A nanobody against N-alpha-acetyltransferase 20

One histidine stands out on this face of N-alpha-acetyltransferase 20. It sits in a loop, just after two arginines and a leucine and just before a helix. Let us follow what happened as a 112-residue nanobody was mutated against this target, with each step compared with the current lead, the best design up to then. Every structure and every verdict on binding was computed, not measured.

The target: MTTIRPFDVFDLFRFNNTNLDPLTETYGFTFYLQYLINHGEYFQVCEHPNGEIMGYVMGKAEGENEYWHGHVTAVTVAPTYRRLHLAARMMHALEEISELKKCYFVDLFVRVSNAVAINMYKSLGYVVYRRIIDYYSGENDEDAYDMRKALSRDPEKKSMISVKQPVTCDEIDLKD

The starting nanobody: EVQLVESGGGLVQAGGSLRLSCVASGIDLDDYLIAWYRQPPGNERDWVATITDFILRYADSVKGRFTVSRDNAKNTLYLQMNSLEPEDTATYYCWDLDDDIWGQGTLVTVSS

Folding the sequences together gives this model.
């Protein structure tokens, strides 16, 4: 059975199989090190019994007062291991850490065109909270959905009540 | 080849019950996340319920009325729908997360 454990600094030399996509993105060691140092409790790996890293999740707790929440920064699964519910397991782990930190909700951003990921998050209890105009830059800019799932500290699920009007990136930086 | 086949839909009066089935082939339900979704007429697909070995969750709109279960020997996912309301009218689908495969759907119509 796979295990979920905290990311260890030595995993930086072993996790390349989860990040090998020369066409879409590259993160330098500094990005991962900053998360390990500042948000290490949120940085979890899925490990195969043979010791191979199968995927990881990165996140943080942020916000003030009723906006204190967990944020999913990245969740990824190595292509060879996708059939084992690993993304769902790692999302669950992040949500449990967020509960321990007394967060009100967990949120994430996803491309509006990414129907597979959106359906996955919905099946885990997330709803579309708002739409963020041109959040993702590229040849053609793309909107994001801001998706949220209330935790036990928000029993009335007030954090999940959607905002119908799309917002810009500047507007979210002021509040969340 | 992965296939999902939903059945059990039909016309029912408000307050009534239906039991939907989703028969999977080409996969074992133990190893996959299979979830129930529904698509009301003219609307987008909405999540209904998820069951795995570590998740049992329902959409708020169906909580307390719907029950999801599975029979691994028959490789079948069930959705027991009680106290049906006209708002539950939709085509119901099961979805295989890992392969991004949908069944063909089964129509449920709840009349007032």
């Amino acid at each position: 059975m796979t295990t979920i454990r905290p990311f260890d600094v030595f995993d930086l030399f072993r996790f390349n199989n989860t990040n090998l996509d020369p066409l879409t993105e590259t993160y330098g060691f500094t990005f991962y090190l900053q998360y390990l140092i500042n948000h290490g409790e949120y940085f979890q790996v899925c490990e195969h019994p043979n010791g191979e890293i199968m995927g990881y999740v990165m996140g943080k707790a942020e916000g003030e007062n009723e906006y204190w929440h967990g944020h999913v920064t990245a969740v990824t699964v190595a292509p060879t291991y996708r059939r084992l519910h690993l993304a769902a397991r790692m999302m669950h782990a992040l949500e449990e850490i967020s509960e321990l930190k007394k967060c009100y909700f967990v949120d994430l951003f996803v491309r509006v065109s990414n129907a597979v990921a959106i359906n996955m998050y919905k099946s885990l209890g997330y709803v579309v909270y708002r739409r963020i105009i041109d959040y993702y830059s590229g040849e053609n800019d793309e909107d994001a959905y801001d998706m949220r799932k209330a935790l036990s500290r928000d029993p009335e699920k007030k954090s999940m009540i959607s905002v119908k009007q799309p917002v810009t990136c500047d507007e979210i930086d002021l509040k969340d | 080849e992965v296939q999902l086949v939903e059945s059990g839909g039909g016309l029912v009066q408000a307050g009534g019950s239906l039991r939907l089935s989703c028969v999977a082939s080409g996969i074992d339900l133990d190893d996959y996340l299979i979830a129930w979704y529904r698509q009301p007429p003219g609307n987008e697909r909405d999540w209904v319920a998820t069951i795995t070995d570590f998740i049992l969750r329902y959409a708020d709109s169906v909580k307390g009325r719907f029950t999801v279960s599975r029979d691994n020997a028959k490789n079948t996912l069930y959705l027991q729908m009680n106290s049906l309301e006209p708002e539950d009218t939709a085509t119901y689908y099961c979805w295989d997360l890992d392969d991004d495969i949908w069944g063909q759907g089964t129509l449920v119509t709840v009349s007032s």

Numbering runs sequentially along each chain, without an antibody numbering scheme. The starting design could not be placed on the target with confidence.

Step 1. Owing to Y32T/L33T, the predicted complex ended up about as strong as before. Two large CDR1 side chains became small, polar threonines. Neither version settled into a reliable pose, so there were no contacts to compare. The starting design remained the current lead.

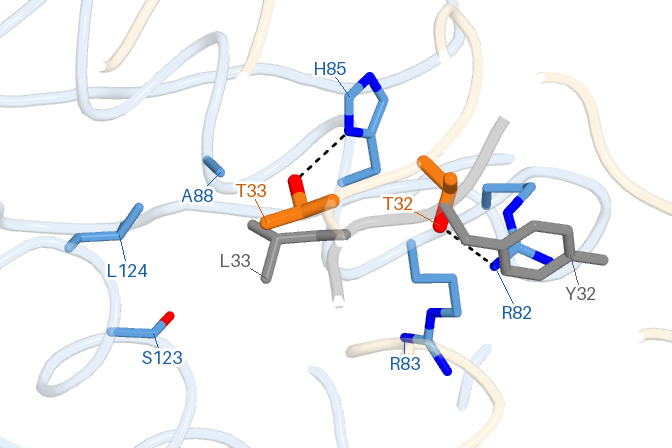
Y32T/L33T with target R82, R83, H85, A88, S123 and L124, showing old side chains in gray, new ones in orange and target residues in blue. These views use one predicted model apiece and draw its polar contacts as dashes; the description keeps to bonds found in a majority of the models.

Step 2. Under D53N, predicted affinity for the target went down. The mutation removed a negative charge from CDR2 while keeping nearly the same shape. With the nanobody's placement still uncertain, no particular contact could be blamed, and D53 stayed.

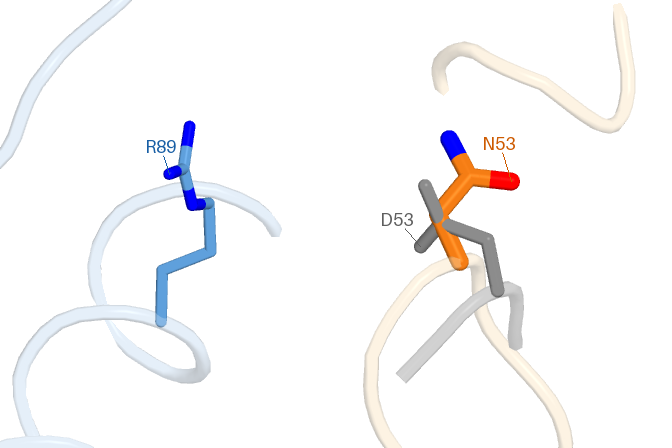
D53N with target R89.

Step 3. Model output for L29I: improved binding to the target. This design became the current lead, and it had a pose we could read. Yet I29, in CDR1, made no lasting contact with the target. Its branched side chain may have helped shape the loop, but the contacts did not explain the gain.

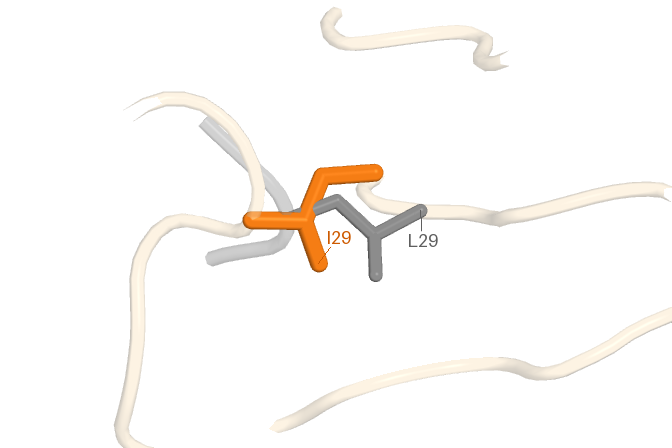
L29I, with no target residue close enough to be drawn.

Step 4. Owing to F54W, the predicted complex weakened. In CDR2, F54 had rested against target H85 and the helical residues A88, R89 and H92. Tryptophan kept the helix contacts but lost H85. Binder D53 also lost its salt bridge to target R89, although binder D98 gained a hydrogen bond to H85. The larger ring apparently fitted less well in this setting, and it was dropped.

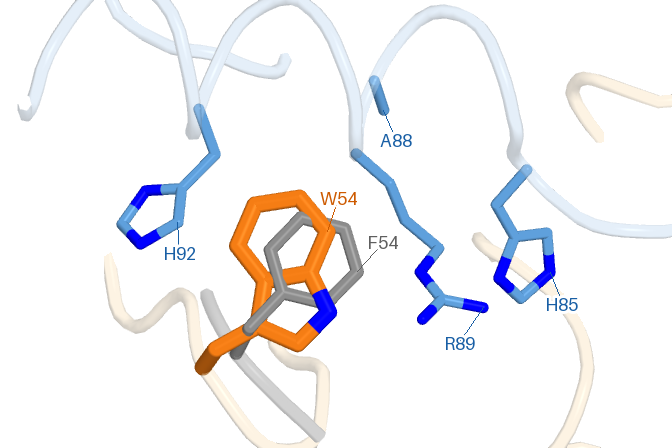
F54W with target H85, A88, R89 and H92.

Step 5. Under F54L/D99E, predicted affinity went down, and the pose became unreliable. Leucine replaced the ring that had covered target H85, A88, R89 and H92. In CDR3, glutamate lengthened the acid that had formed a salt bridge with target R83. Either change could have spoiled the fit, and neither was kept.

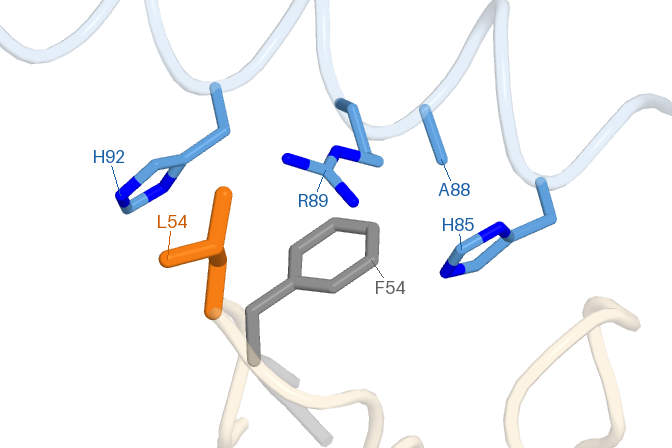
F54L with target H85, A88, R89 and H92.

Step 6. Model output for D98Y: severely impaired binding. D98, in CDR3, had nestled against target R83 and H85 and made hydrogen bonds to the backbone of L84 and H85. With tyrosine there, no dependable pose remained. A bulky ring probably could not take the place of a short polar group so close to the target's main chain. D98 stayed.

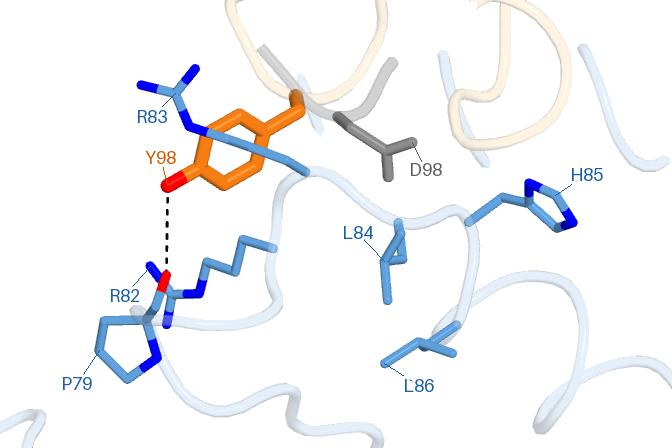
D98Y with target P79, R82, R83, L84, H85 and L86.

Step 7. Owing to Y32D, the complex shifted but its predicted strength barely changed. Y32 had leaned on target R83 and hydrogen-bonded to it, whereas aspartate made a salt bridge. Binder L33 picked up target L84 and A88, and the backbone of F54 bonded to H92. Against that, the backbone of binder D31 lost its bond to target H85, while W95 lost M120 and D100 lost V116. Gains and losses seemed to cancel, and the current lead stood.

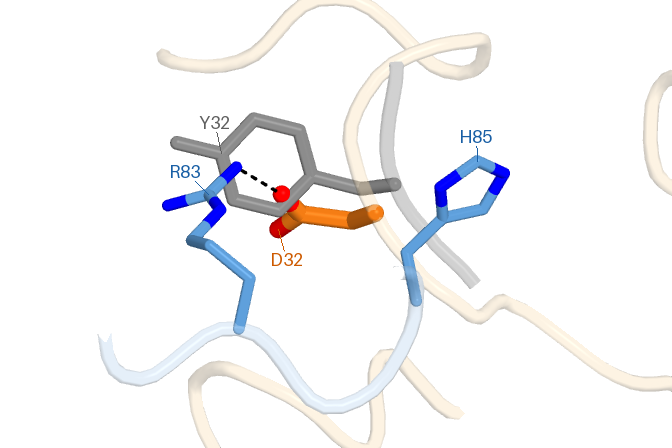
Y32D with target R83 and H85.

Step 8. Under D53R/D98V, predicted affinity fell sharply, and the nanobody could no longer be placed reliably. Arginine put a positive charge where D53 had paired with target R89. Valine had no polar group to continue D98's bonds to the backbone of target L84 and H85. Both were plausible causes, and both mutations were discarded.

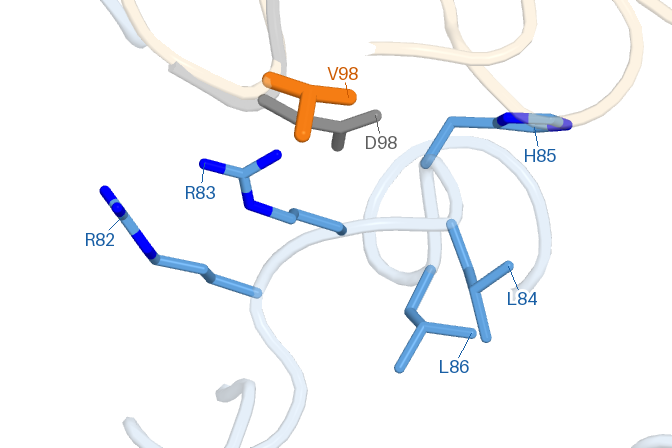
D98V, with the variant laid onto the earlier design's pose, beside target R82, R83, L84, H85 and L86.

Step 9. Model output for R57H/L97Y: improved binding. In CDR2, R57 had touched target K149, with its positive charge close to both K149 and K157. Histidine kept the K149 contact and added a hydrogen bond. In CDR3, L97 had reached only target M120, while tyrosine spread across A87, V116 and M120. Less repulsion and more hydrophobic coverage could each have helped. The pair went forward together in the current lead.

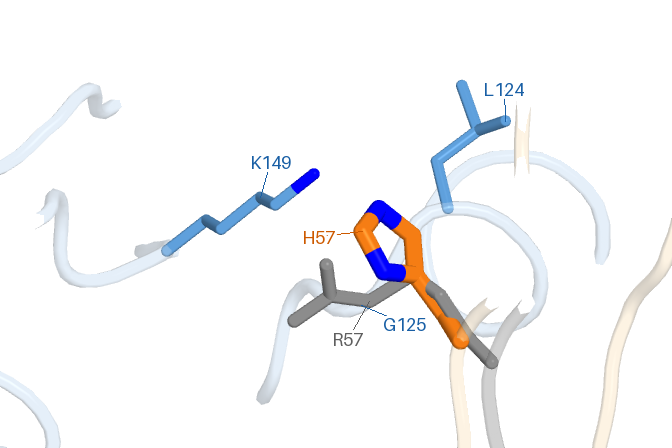
R57H with target L124, G125 and K149.

Step 10. Owing to D53Y/D98S, the predicted complex weakened greatly. Y53 gave up the salt bridge to target R89 and only grazed H85. S98 still touched target R83, but bonded to the backbone of R82 and R83 instead of H85. New contacts from binder D31 to the H85 backbone and from T50 to target S123 did not compensate. Removing two acids beside an arginine-rich surface may have been costly, though their shares could not be separated. Both aspartates stayed.

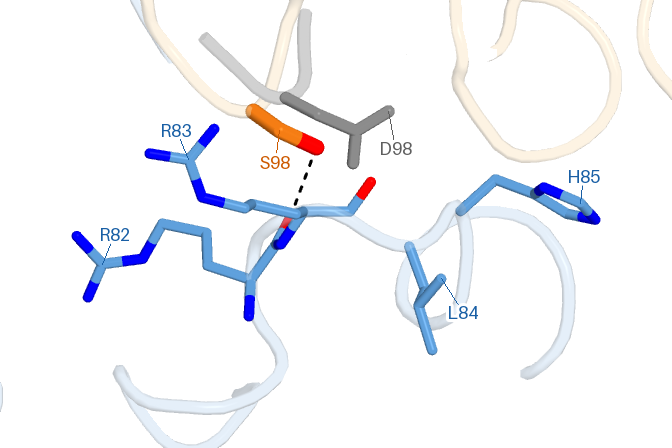
D98S with target R82, R83, L84 and H85.

Step 11. Under F54W, now tried alongside H57 and Y97, predicted affinity went down. This time tryptophan held on to target H85, R89 and H92 but lost A88. As in step 4, it covered only three of phenylalanine's four partners, which again suggested an imperfect fit. The current lead kept F54.

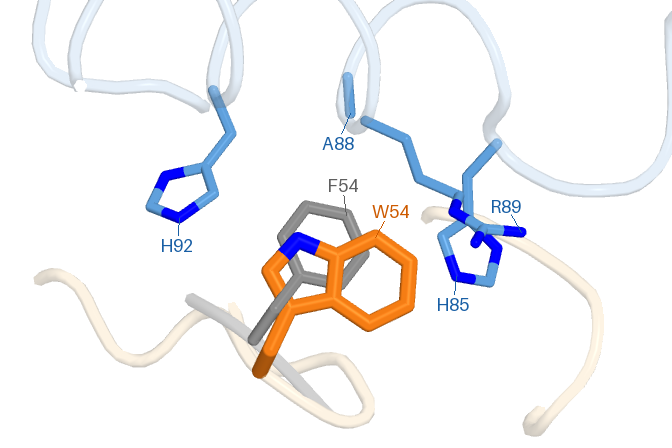
F54W with target H85, A88, R89 and H92.

Step 12. Model output for T50V: severely impaired binding, with no trustworthy pose. T50, in CDR2, had made a hydrogen bond to the backbone of target S123. Valine is almost the same shape but has a methyl in place of the hydroxyl. That made this a fairly clean test, and it pointed to the hydroxyl as an anchor. T50 stayed.

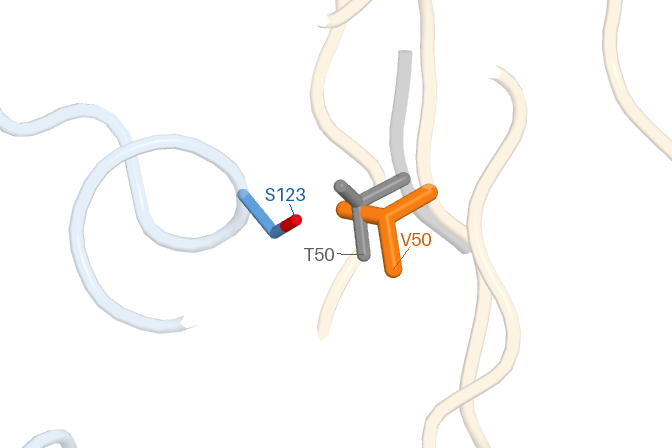
T50V with target S123.

Step 13. Owing to I55R, the predicted complex weakened. I55, in CDR2, had only brushed target A88 and L124. Arginine found a salt bridge with target E96 but also came near the positive K149, and the neighbouring binder F54 lost H85 and A88. The new ion pair apparently did not pay for the repulsion and the displaced ring, so it was dropped.

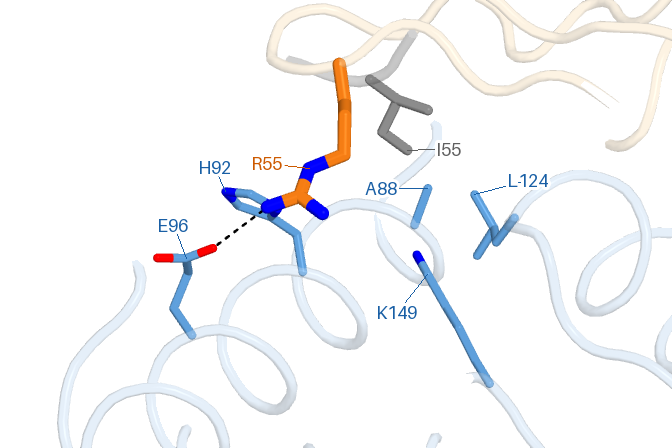
I55R with target A88, H92, E96, L124 and K149.

Step 14. Under Y32Q, predicted affinity went up. Glutamine still lay against target R83, though without tyrosine's hydrogen bond, and binder D53 gained a hydrogen bond to target H85. The benefit may have been indirect, with a slimmer side chain letting the nearby loops settle. Q32 joined the current lead.

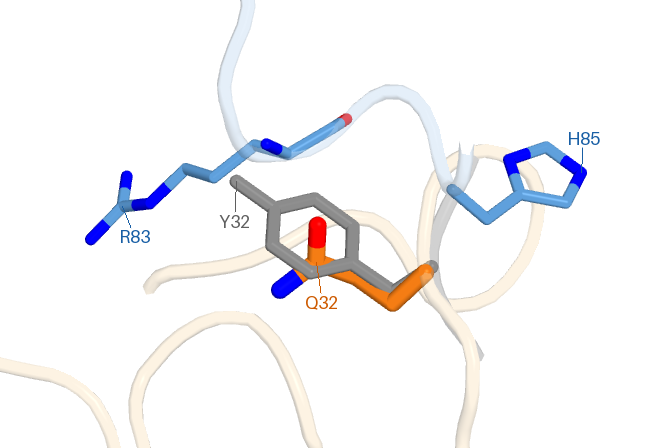
Y32Q with target R83 and H85.

Step 15. Model output for F54W/I55G: improved binding. W54 now covered target H85, A88, R89 and H92, and also hydrogen-bonded to H92. G55 made no persistent contact, but isoleucine had offered little there. The gain came even though binder T52 lost target H85, H57 lost L124, and D53 lost its salt bridge to R89.

Why would a tryptophan that had twice lowered predicted binding be useful now? Glycine may have given the loop the room or flexibility to seat it. But I55G was not tested alone, and Q32 had also arrived since those attempts. Both mutations entered the current lead.

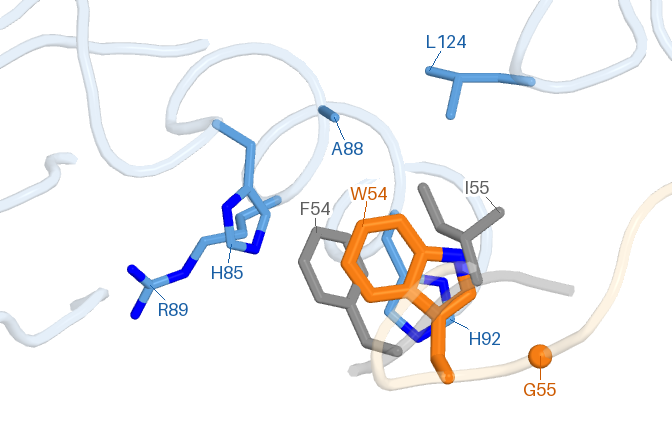
F54W/I55G with target H85, A88, R89, H92 and L124.

Step 16. Owing to Q32R, the predicted complex was left about as strong as it had been. In the current lead, Q32 only skimmed target R83, L84 and H85. Arginine lay against R83, bringing two positive charges together, while binder D60 gained contact with target K157. Added contact may have offset the repulsion. Q32 was retained.

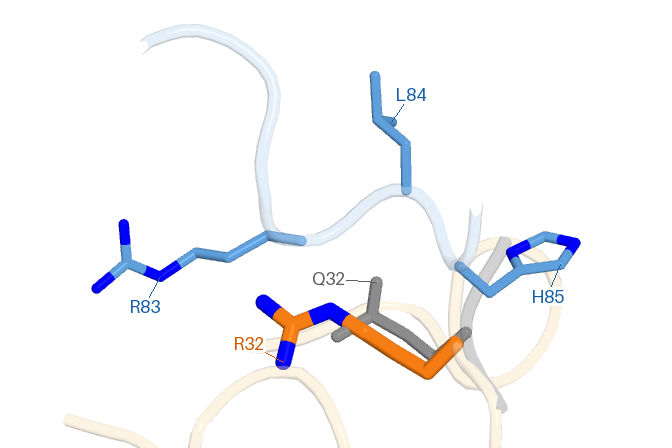
Q32R with target R83, L84 and H85.

Step 17. Under D98N/D100N, predicted affinity held steady. N98 touched target R83 and bonded to the backbone of R82 and R83 instead of H85, while N100 touched V116 just as D100 had. Binder D53 regained its salt bridge to target R89, and Y97 lost A87. These two CDR3 charges therefore seemed dispensable when shape and polarity were preserved. Because N98 made the same contacts as S98, some suspicion for step 10 shifted toward D53Y. The current lead was unchanged.

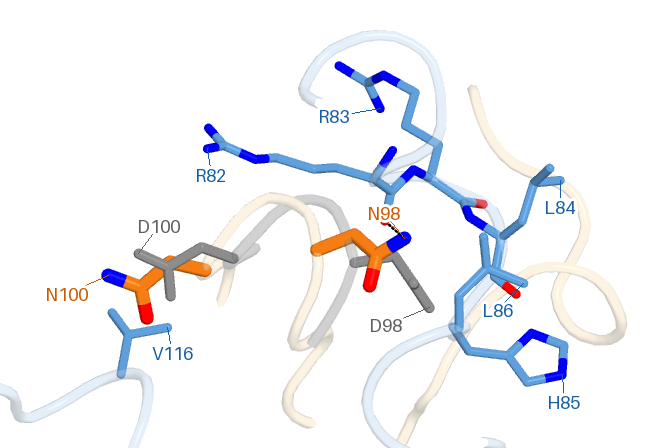
D98N/D100N with target R82, R83, L84, H85, L86 and V116.

Step 18. Model output for I34L: essentially unaltered binding. Neither side chain at this CDR1 position kept in contact with the target. Binder L33, Y97 and D98 gained interactions with target H85, while Y37 lost its bond to S123, W95 lost V116 and Y97 lost A87. The exchange brought no net benefit, and I34 stayed.

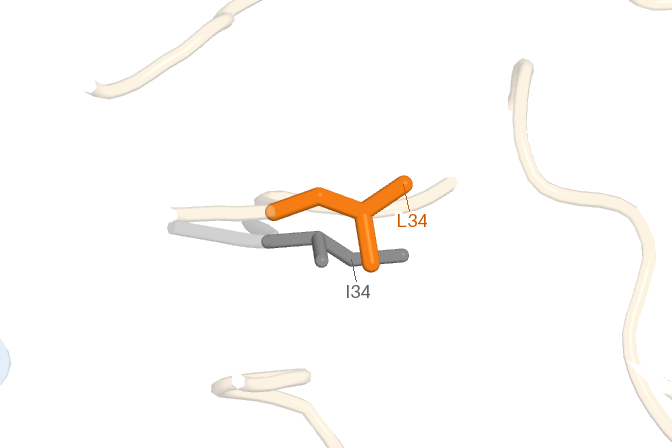
I34L, with no target residue close enough to be drawn.

The best design overall was the one from step 15, carrying L29I/Y32Q/F54W/I55G/R57H/L97Y. Its predicted binding was far better than the starting design's, and its interface was modelled with confidence.

The final nanobody: EVQLVESGGGLVQAGGSLRLSCVASGIDIDDQLIAWYRQPPGNERDWVATITDWGLHYADSVKGRFTVSRDNAKNTLYLQMNSLEPEDTATYYCWDYDDDIWGQGTLVTVSS

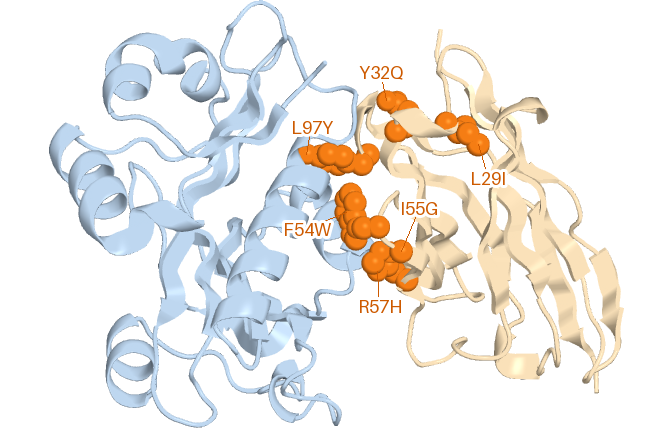
The whole final complex, with the target in pale blue, the binder in pale orange and side chains that differ from the start as orange spheres.

So what does this target want? At its R82 to H85 loop, the predictions favor short polar partners. Binder D98 bonded to the H85 backbone, D99 paired with R83, and the backbone of D31 bonded to L84 and H85. Asparagine was tolerated at binder position 98, and glutamine did best at 32.

On the helices, the predictions favor aromatic side chains. Binder W54, with glycine beside it, covered target H85, A88, R89 and H92. W95 and Y97 shared the hydrophobic patch at V116 and M120, while L33 met A88 and L124. Around target S123, they favor a hydroxyl at binder position 50. The framework contributed too, with Y37 bonding to target N119 and S123, W47 resting on K122, S123 and G125, and D60 pairing with K157.

The predictions also favor keeping I29, which seemed to act indirectly, and D53, although its salt bridge was not essential. They argue against a bulky ring at 98, valine at 50, tryptophan at 54 with isoleucine still beside it, and probably arginine near target K149. A new salt bridge alone was no guarantee of better predicted binding, because what the neighbouring residues lost seemed to matter just as much.